# Mutating a minibinder against a DUF1127 protein

The surface this binder covers is mostly helical, with a stretch of hydrophobic side chains bordered by charged ones, many of them acidic. It belongs to a DUF1127 domain-containing protein from Rhodobacterales, and the binder is a helical miniprotein of 72 residues.

Target sequence: MAITRSNSGLDAVFDAGRTFFNQKMDHMRRAQAKRRVYRATYHEFSVLTDRDLKDLGIPRSNIKRLAMEAAYGC

Starting binder: QNEEERQEIEELIEEIKELAPKLSSSLADRLYFPAKRAAKRRSPRAALRFLRNILRIFRIMLAQQEEQQKQN

The predicted pose of the binder on its target:
Amino acid sequence: MAITRSNSGLDAVFDAGRTFFNQKMDHMRRAQAKRRVYRATYHEFSVLTDRDLKDLGIPRSNIKRLAMEAAYGC
Amino acid sequence: QNEEERQEIEELIEEIKELAPKLSSSLADRLYFPAKRAAKRRSPRAALRFLRNILRIFRIMLAQQEEQQKQN
Repeated sequence: MAITRSNSGLDAVFDAGRTFFNQKMDHMRRAQAKRRVYRATYHEFSVLTDRDLKDLGIPRSNIKRLAMEAAYGC
Repeated sequence: QNEEERQEIEELIEEIKELAPKLSSSLADRLYFPAKRAAKRRSPRAALRFLRNILRIFRIMLAQQEEQQKQN
């Protein structure tokens, strides 16, 4: 609609609800993105051969922890 | 030794060297020298496969780090 009448009271309520919903959606989107990074990093470490991991000084049991660190910082 | 493969190996090692300090994870600093050493001890084909895997890991980590920095 090219012409929109503003009702400041109703616009403020809709803006607040929209802002809250968008913040919740952004939080969920960021969490999903971190999960995708975890899976991708886990996969890339998992395709390394045992020789690769030995040469890098990485036990295969550490791959999960390293993928968690890459995705979540911890 | 195949000169083209040797040149590509050095380019991959250099790219990993350039990416490592950009990563906030201590893992990248710990992996650069062992990866370089391991690649030099392998046949050219094995070195390329190995270094490409390492580079993919670094690129995934960097992309996530940059996305997370946009939140701050």

All structures and effects on binding here are a prediction model's presumably sensible estimates, not measurements. Each variant is built from and compared with the reference, the best design so far, which is initially the starting binder.

## F50H

What does histidine do in place of F50, in the binder's third helix?

Result: F50H is predicted to destabilize the complex greatly. The phenylalanine rests against target D52 and L56, whereas the variant cannot be placed reliably on the target. A smaller, more polar ring probably covers L56 poorly.

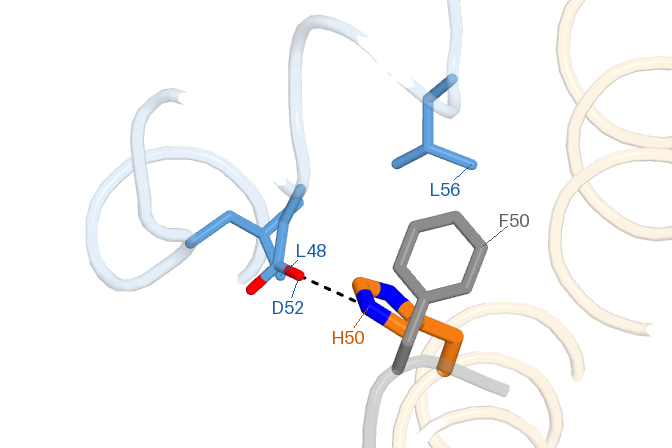
F50H beside target L48, D52 and L56, with the old side chain gray, the new one orange and target residues blue. Only one of the repeated predictions is pictured each time, with dashes for its possible hydrogen bonds; a bond that most other predictions lack is treated as absent in the text.

## R56F

Can an aromatic ring replace the binder's R56, also in helix 3?

Result: R56F is computed to be unfavorable. Phenylalanine still touches target E44 but cannot form arginine's salt bridge with it, while binder M61 gains contact with target A70. A large nonpolar ring may be a poor neighbor for a carboxylate.

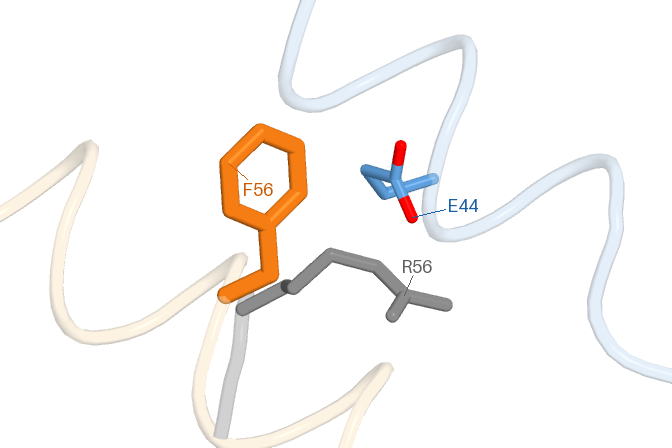
R56F beside target E44.

## I54T/Q71E

How does helix 3 respond to threonine at 54 and glutamate at 71?

Result: The pair is predicted to be strongly destabilizing. Binder E71 forms a salt bridge with target R30, which glutamine only grazes. However, T54 loses isoleucine's hold on target L56, and binder L31 leaves target I58. The lost hydrophobic packing plausibly outweighs the new charge pair, though neither mutation is tested alone.

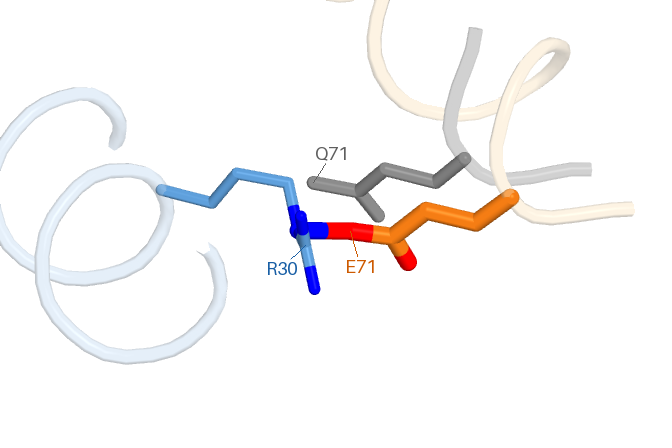
Q71E beside target R30.

## R42E

What follows from reversing the charge of binder loop residue R42?

Result: R42E is computed to be highly unfavorable. Arginine forms salt bridges with target D52 and D55, despite the target's positive R51 nearby. Glutamate finds no lasting partner, probably because those aspartates repel it. Binder R41 picks up D52, but binder L31 and A38 lose target I58 and D55, respectively.

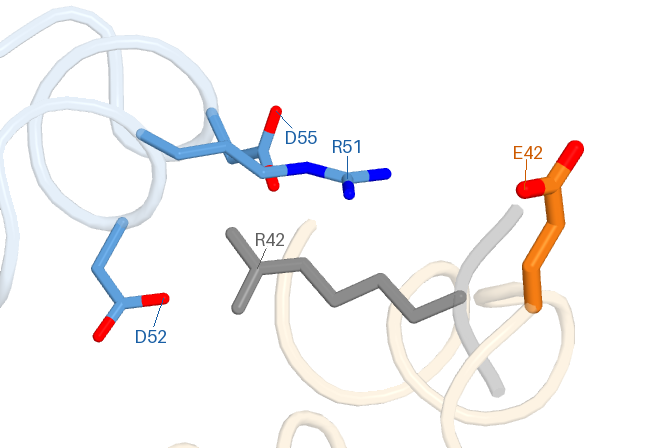
R42E with target R51, D52 and D55.

## R56N

How does a short, neutral amide fare at binder position 56?

Result: R56N leaves predicted stability about the same, so the reference stays. Asparagine lies against target E44 without a salt bridge. That bridge therefore seems dispensable, suggesting that the R56F penalty comes from the ring itself.

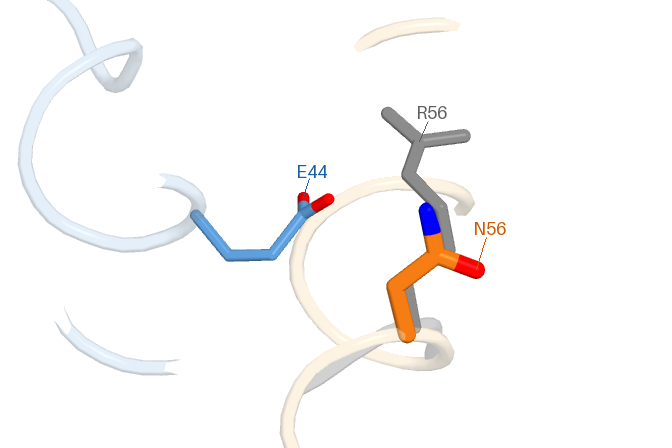
R56N beside target E44.

## I60N/M61I

What happens when these neighbors in binder helix 3 change together?

Result: I60N/M61I is predicted to destabilize the complex. Binder I60 sits on target A40, while asparagine only brushes V37, A40, T41 and E44. Binder I61 meets target A70 more fully than methionine does, apparently too little to compensate.

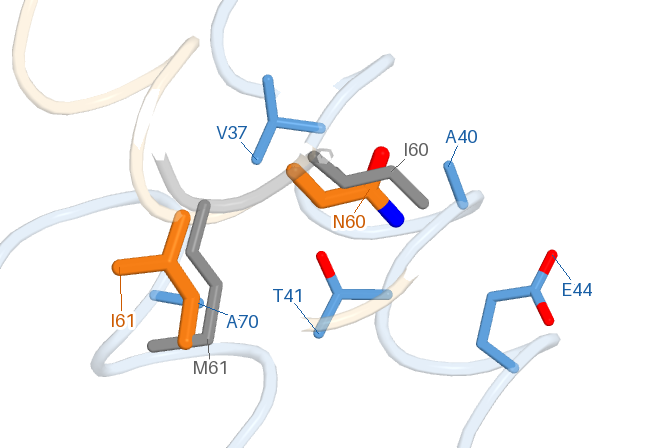
I60N/M61I with target V37, A40, T41, E44 and A70.

## F50D/Q64H

Can the binder take aspartate at 50 along with histidine at 64?

Result: The computed effect is very unfavorable. No reliable binding arrangement emerges. In the reference, F50 covers target D52 and L56, while Q64 touches target V37 and hydrogen-bonds to the backbone of A71. An acid facing D52 is a likely problem, but histidine's share is unknown.

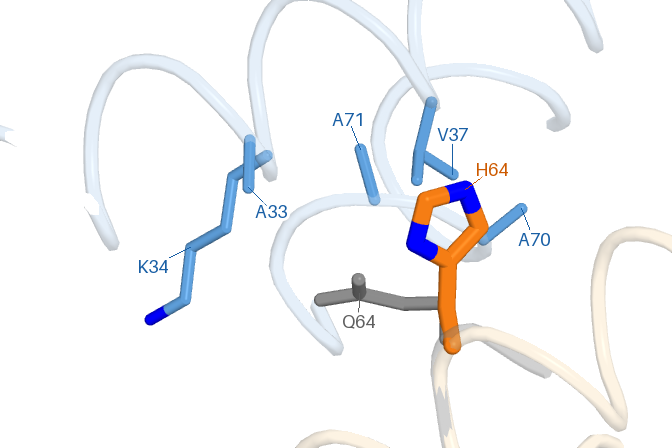
Q64H, with the variant laid onto the reference pose, near target A33, K34, V37, A70 and A71.

## I54F

Does a larger hydrophobic side chain suit binder position 54?

Result: I54F is predicted to destabilize the complex. The ring keeps isoleucine's contact with target L56, but neighboring binder N53 comes away from target L48. The extra bulk may disturb how the helix settles.

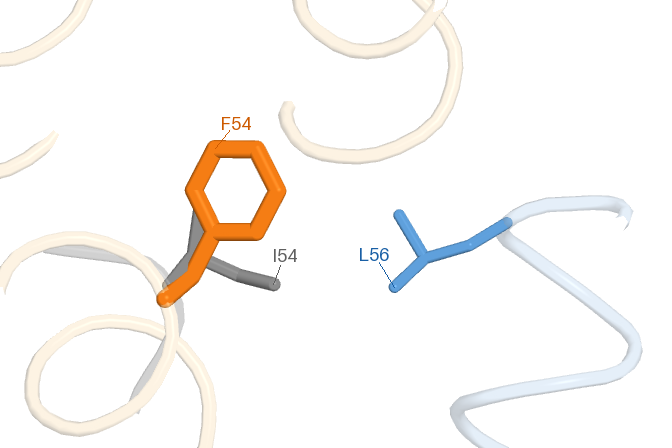
I54F beside target L56.

## R49L

What does leucine do at binder R49, on the interface's edge?

Result: R49L is computed to be unfavorable. Arginine only skims target T49 and D52, and leucine has no persistent contact. Such light contacts explain little, though longer-range attraction to D52 may matter.

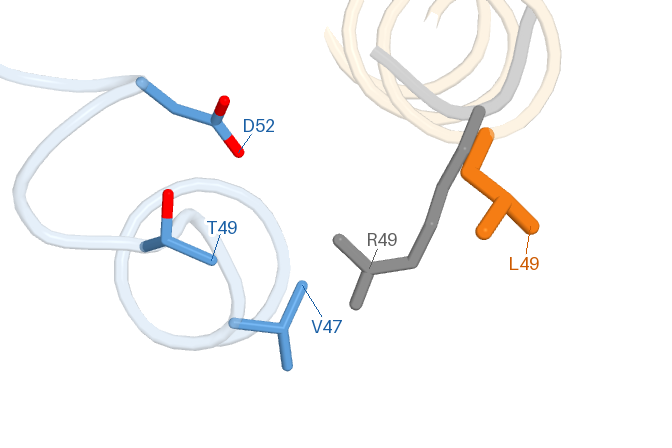
R49L near target V47, T49 and D52.

## N53W/Q64M

What if two amides in binder helix 3 become hydrophobic?

Result: A large destabilization is predicted. W53 extends from target L48 to E44, and M64 reaches target K34 as well as V37 but loses the hydrogen bond to A71's backbone. Binder S26 and R30 also engage target E69, and binder I60 reaches V37. Tryptophan's bulk or the missing hydrogen bond may outweigh these gains.

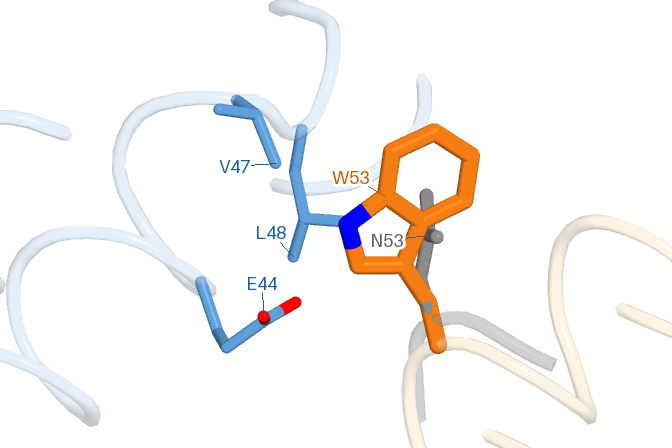
N53W with target E44, V47 and L48.

## F50K

With target D52 nearby, can lysine serve at binder position 50?

Result: F50K is computed to be strongly unfavorable. Phenylalanine's packing against target D52 and L56 gives way to a complex with no dependable arrangement. Complementary charge seems no substitute for the nonpolar ring.

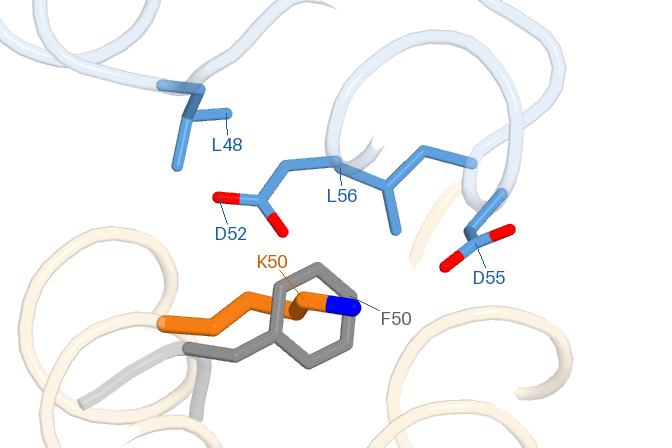
F50K with target L48, D52, D55 and L56.

## R49Q

Can polar, uncharged glutamine stand in for binder R49?

Result: R49Q is predicted to destabilize the complex. The faint contacts with target T49 and D52 disappear, although binder M61 gains target A70. Both leucine and glutamine remove a positive charge, which points to an electrostatic role for arginine.

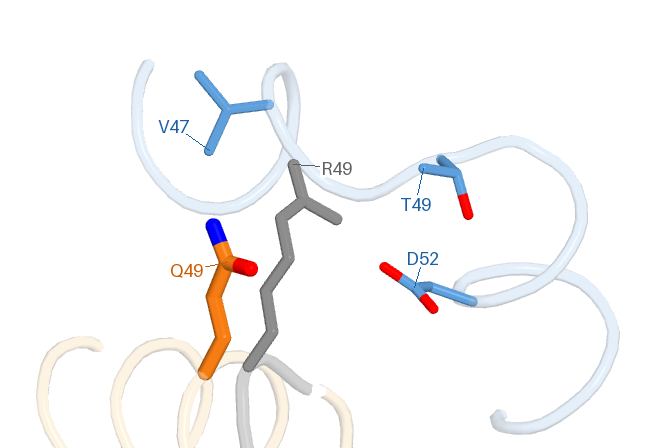
R49Q near target V47, T49 and D52.

## L31I

Does side-chain branching matter at L31, in binder helix 2?

Result: L31I is predicted to stabilize the complex and becomes the reference. Isoleucine keeps target L56 but gives up I58, which binder L27 now touches. Binder S26 gains side-chain and backbone hydrogen bonds to target E69, so the benefit may come from the nearby loop settling differently.

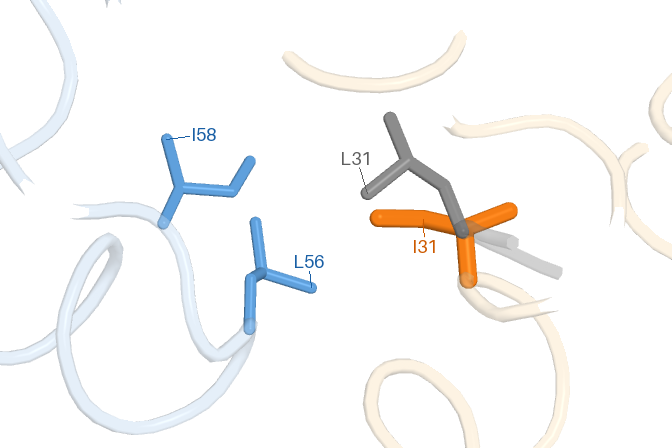
L31I with target L56 and I58.

## L27E/N53T

What comes of an acid in that binder loop, together with threonine in helix 3?

Result: L27E/N53T is computed to be favorable and joins L31I in the reference. Binder E27 trades leucine's contacts with target F45 and I58 for a hydrogen bond to N62 and a salt bridge with R65, while keeping L66. Binder T53 nestles against target E44, V47 and L48, where asparagine in the previous reference only grazes the last two. Binder I31 also reaches target I58. Either mutation, or both, could supply the gain.

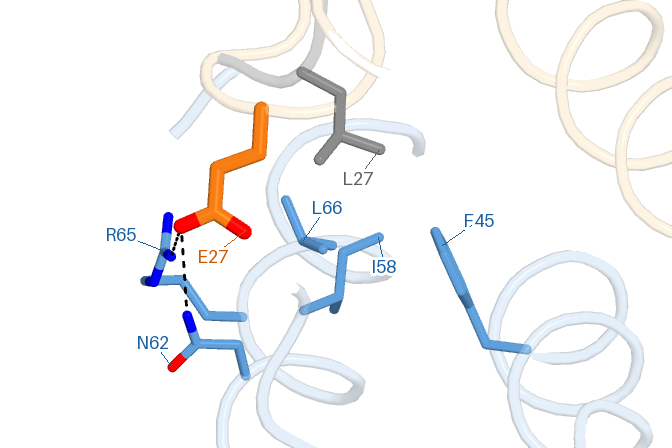
L27E with target F45, I58, N62, R65 and L66.

## I57Q/I60V

How does helix 3 fare when one isoleucine turns polar and another shrinks?

Result: This variant is predicted to destabilize the complex severely. Binder Q57 keeps target F45 and hydrogen-bonds to T41 but leaves E44, while V60 touches target V37 as well as A40. Binder I31, T53 and R56 lose packing against target I58, V47 and E44, respectively, suggesting a widespread loosening.

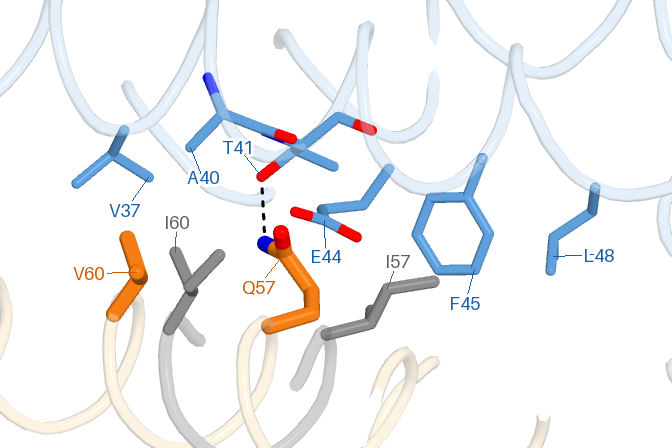
I57Q/I60V with target V37, A40, T41, E44, F45 and L48.

## S25M/Q68E

What do methionine in the binder loop and glutamate late in helix 3 bring?

Result: The pair is computed to be roughly neutral and is not kept. M25 exchanges serine's hydrogen bond to target E69 for contact with L66. E68 turns a glancing contact with target K34 into a salt bridge, but binder Q64 loses its bond to target A71. Gains and losses may cancel.

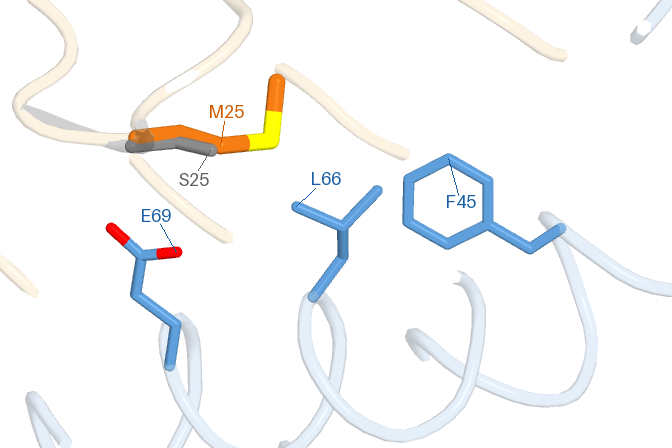
S25M with target F45, L66 and E69.

## S25H/R56K

How does histidine at binder position 25 combine with lysine at 56?

Result: Predicted stability is essentially unchanged, and the reference stands. H25 hydrogen-bonds to target L66's backbone instead of E69, and leans on L66, E69 and A70. K56 touches target E44 without a salt bridge. Binder R30 gains a hydrogen bond to target L56's backbone, while binder E27 loses its bridge to target R65, perhaps another even trade.

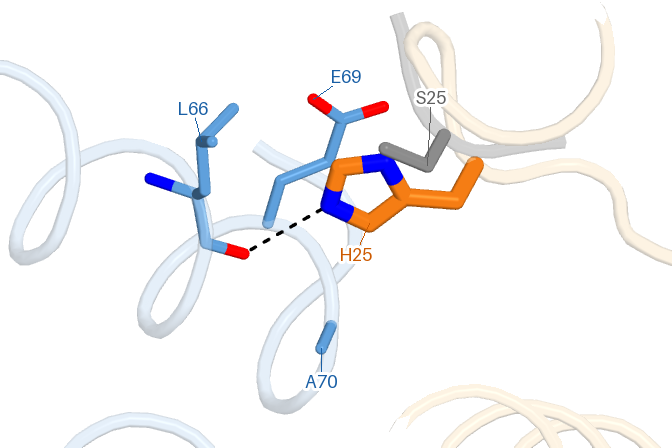
S25H with target L66, E69 and A70.

## The design with L27E/L31I/N53T

The best design overall carries L27E/L31I/N53T. It is predicted to form a more stable complex than the starting binder, with a confidently modelled interface.

Final binder: QNEEERQEIEELIEEIKELAPKLSSSEADRIYFPAKRAAKRRSPRAALRFLRTILRIFRIMLAQQEEQQKQN

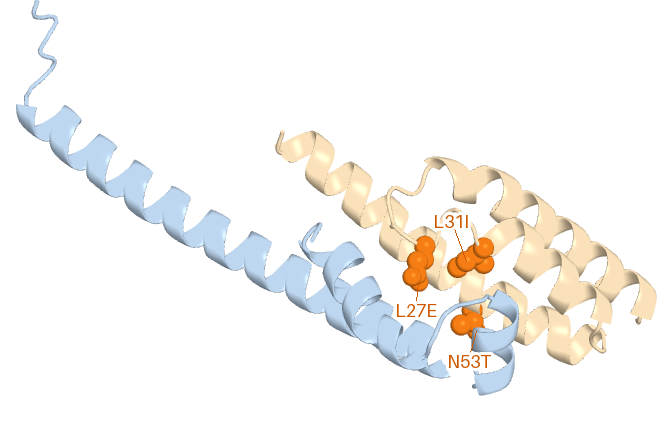
The whole final complex, with the target pale blue, the binder pale orange and the L27E/L31I/N53T side chains as orange spheres.

## What this target wants from a binder

The predictions favor a hydrophobic center: binder F50 and I54 over target L56, I57 against target F45, and I60 against target A40. Shape appears to count, with isoleucine preferred to leucine at 31 and to phenylalanine at 54.

Around that center, they favor binder arginines at 42 and 49 near the target's D52 and D55 patch, and glutamine at 64 to reach the target backbone. Binder E27, facing target N62 and R65, is favored together with compact T53 against target V47 and L48. The evidence for 27, 53, 57, 60 and 64 comes only from paired mutations.

The predictions argue against polar or charged replacements for binder F50, an acid at 42, neutralizing 49, and phenylalanine at 56, where polar alternatives are tolerated. They also discourage giving up central packing for a salt bridge at the rim.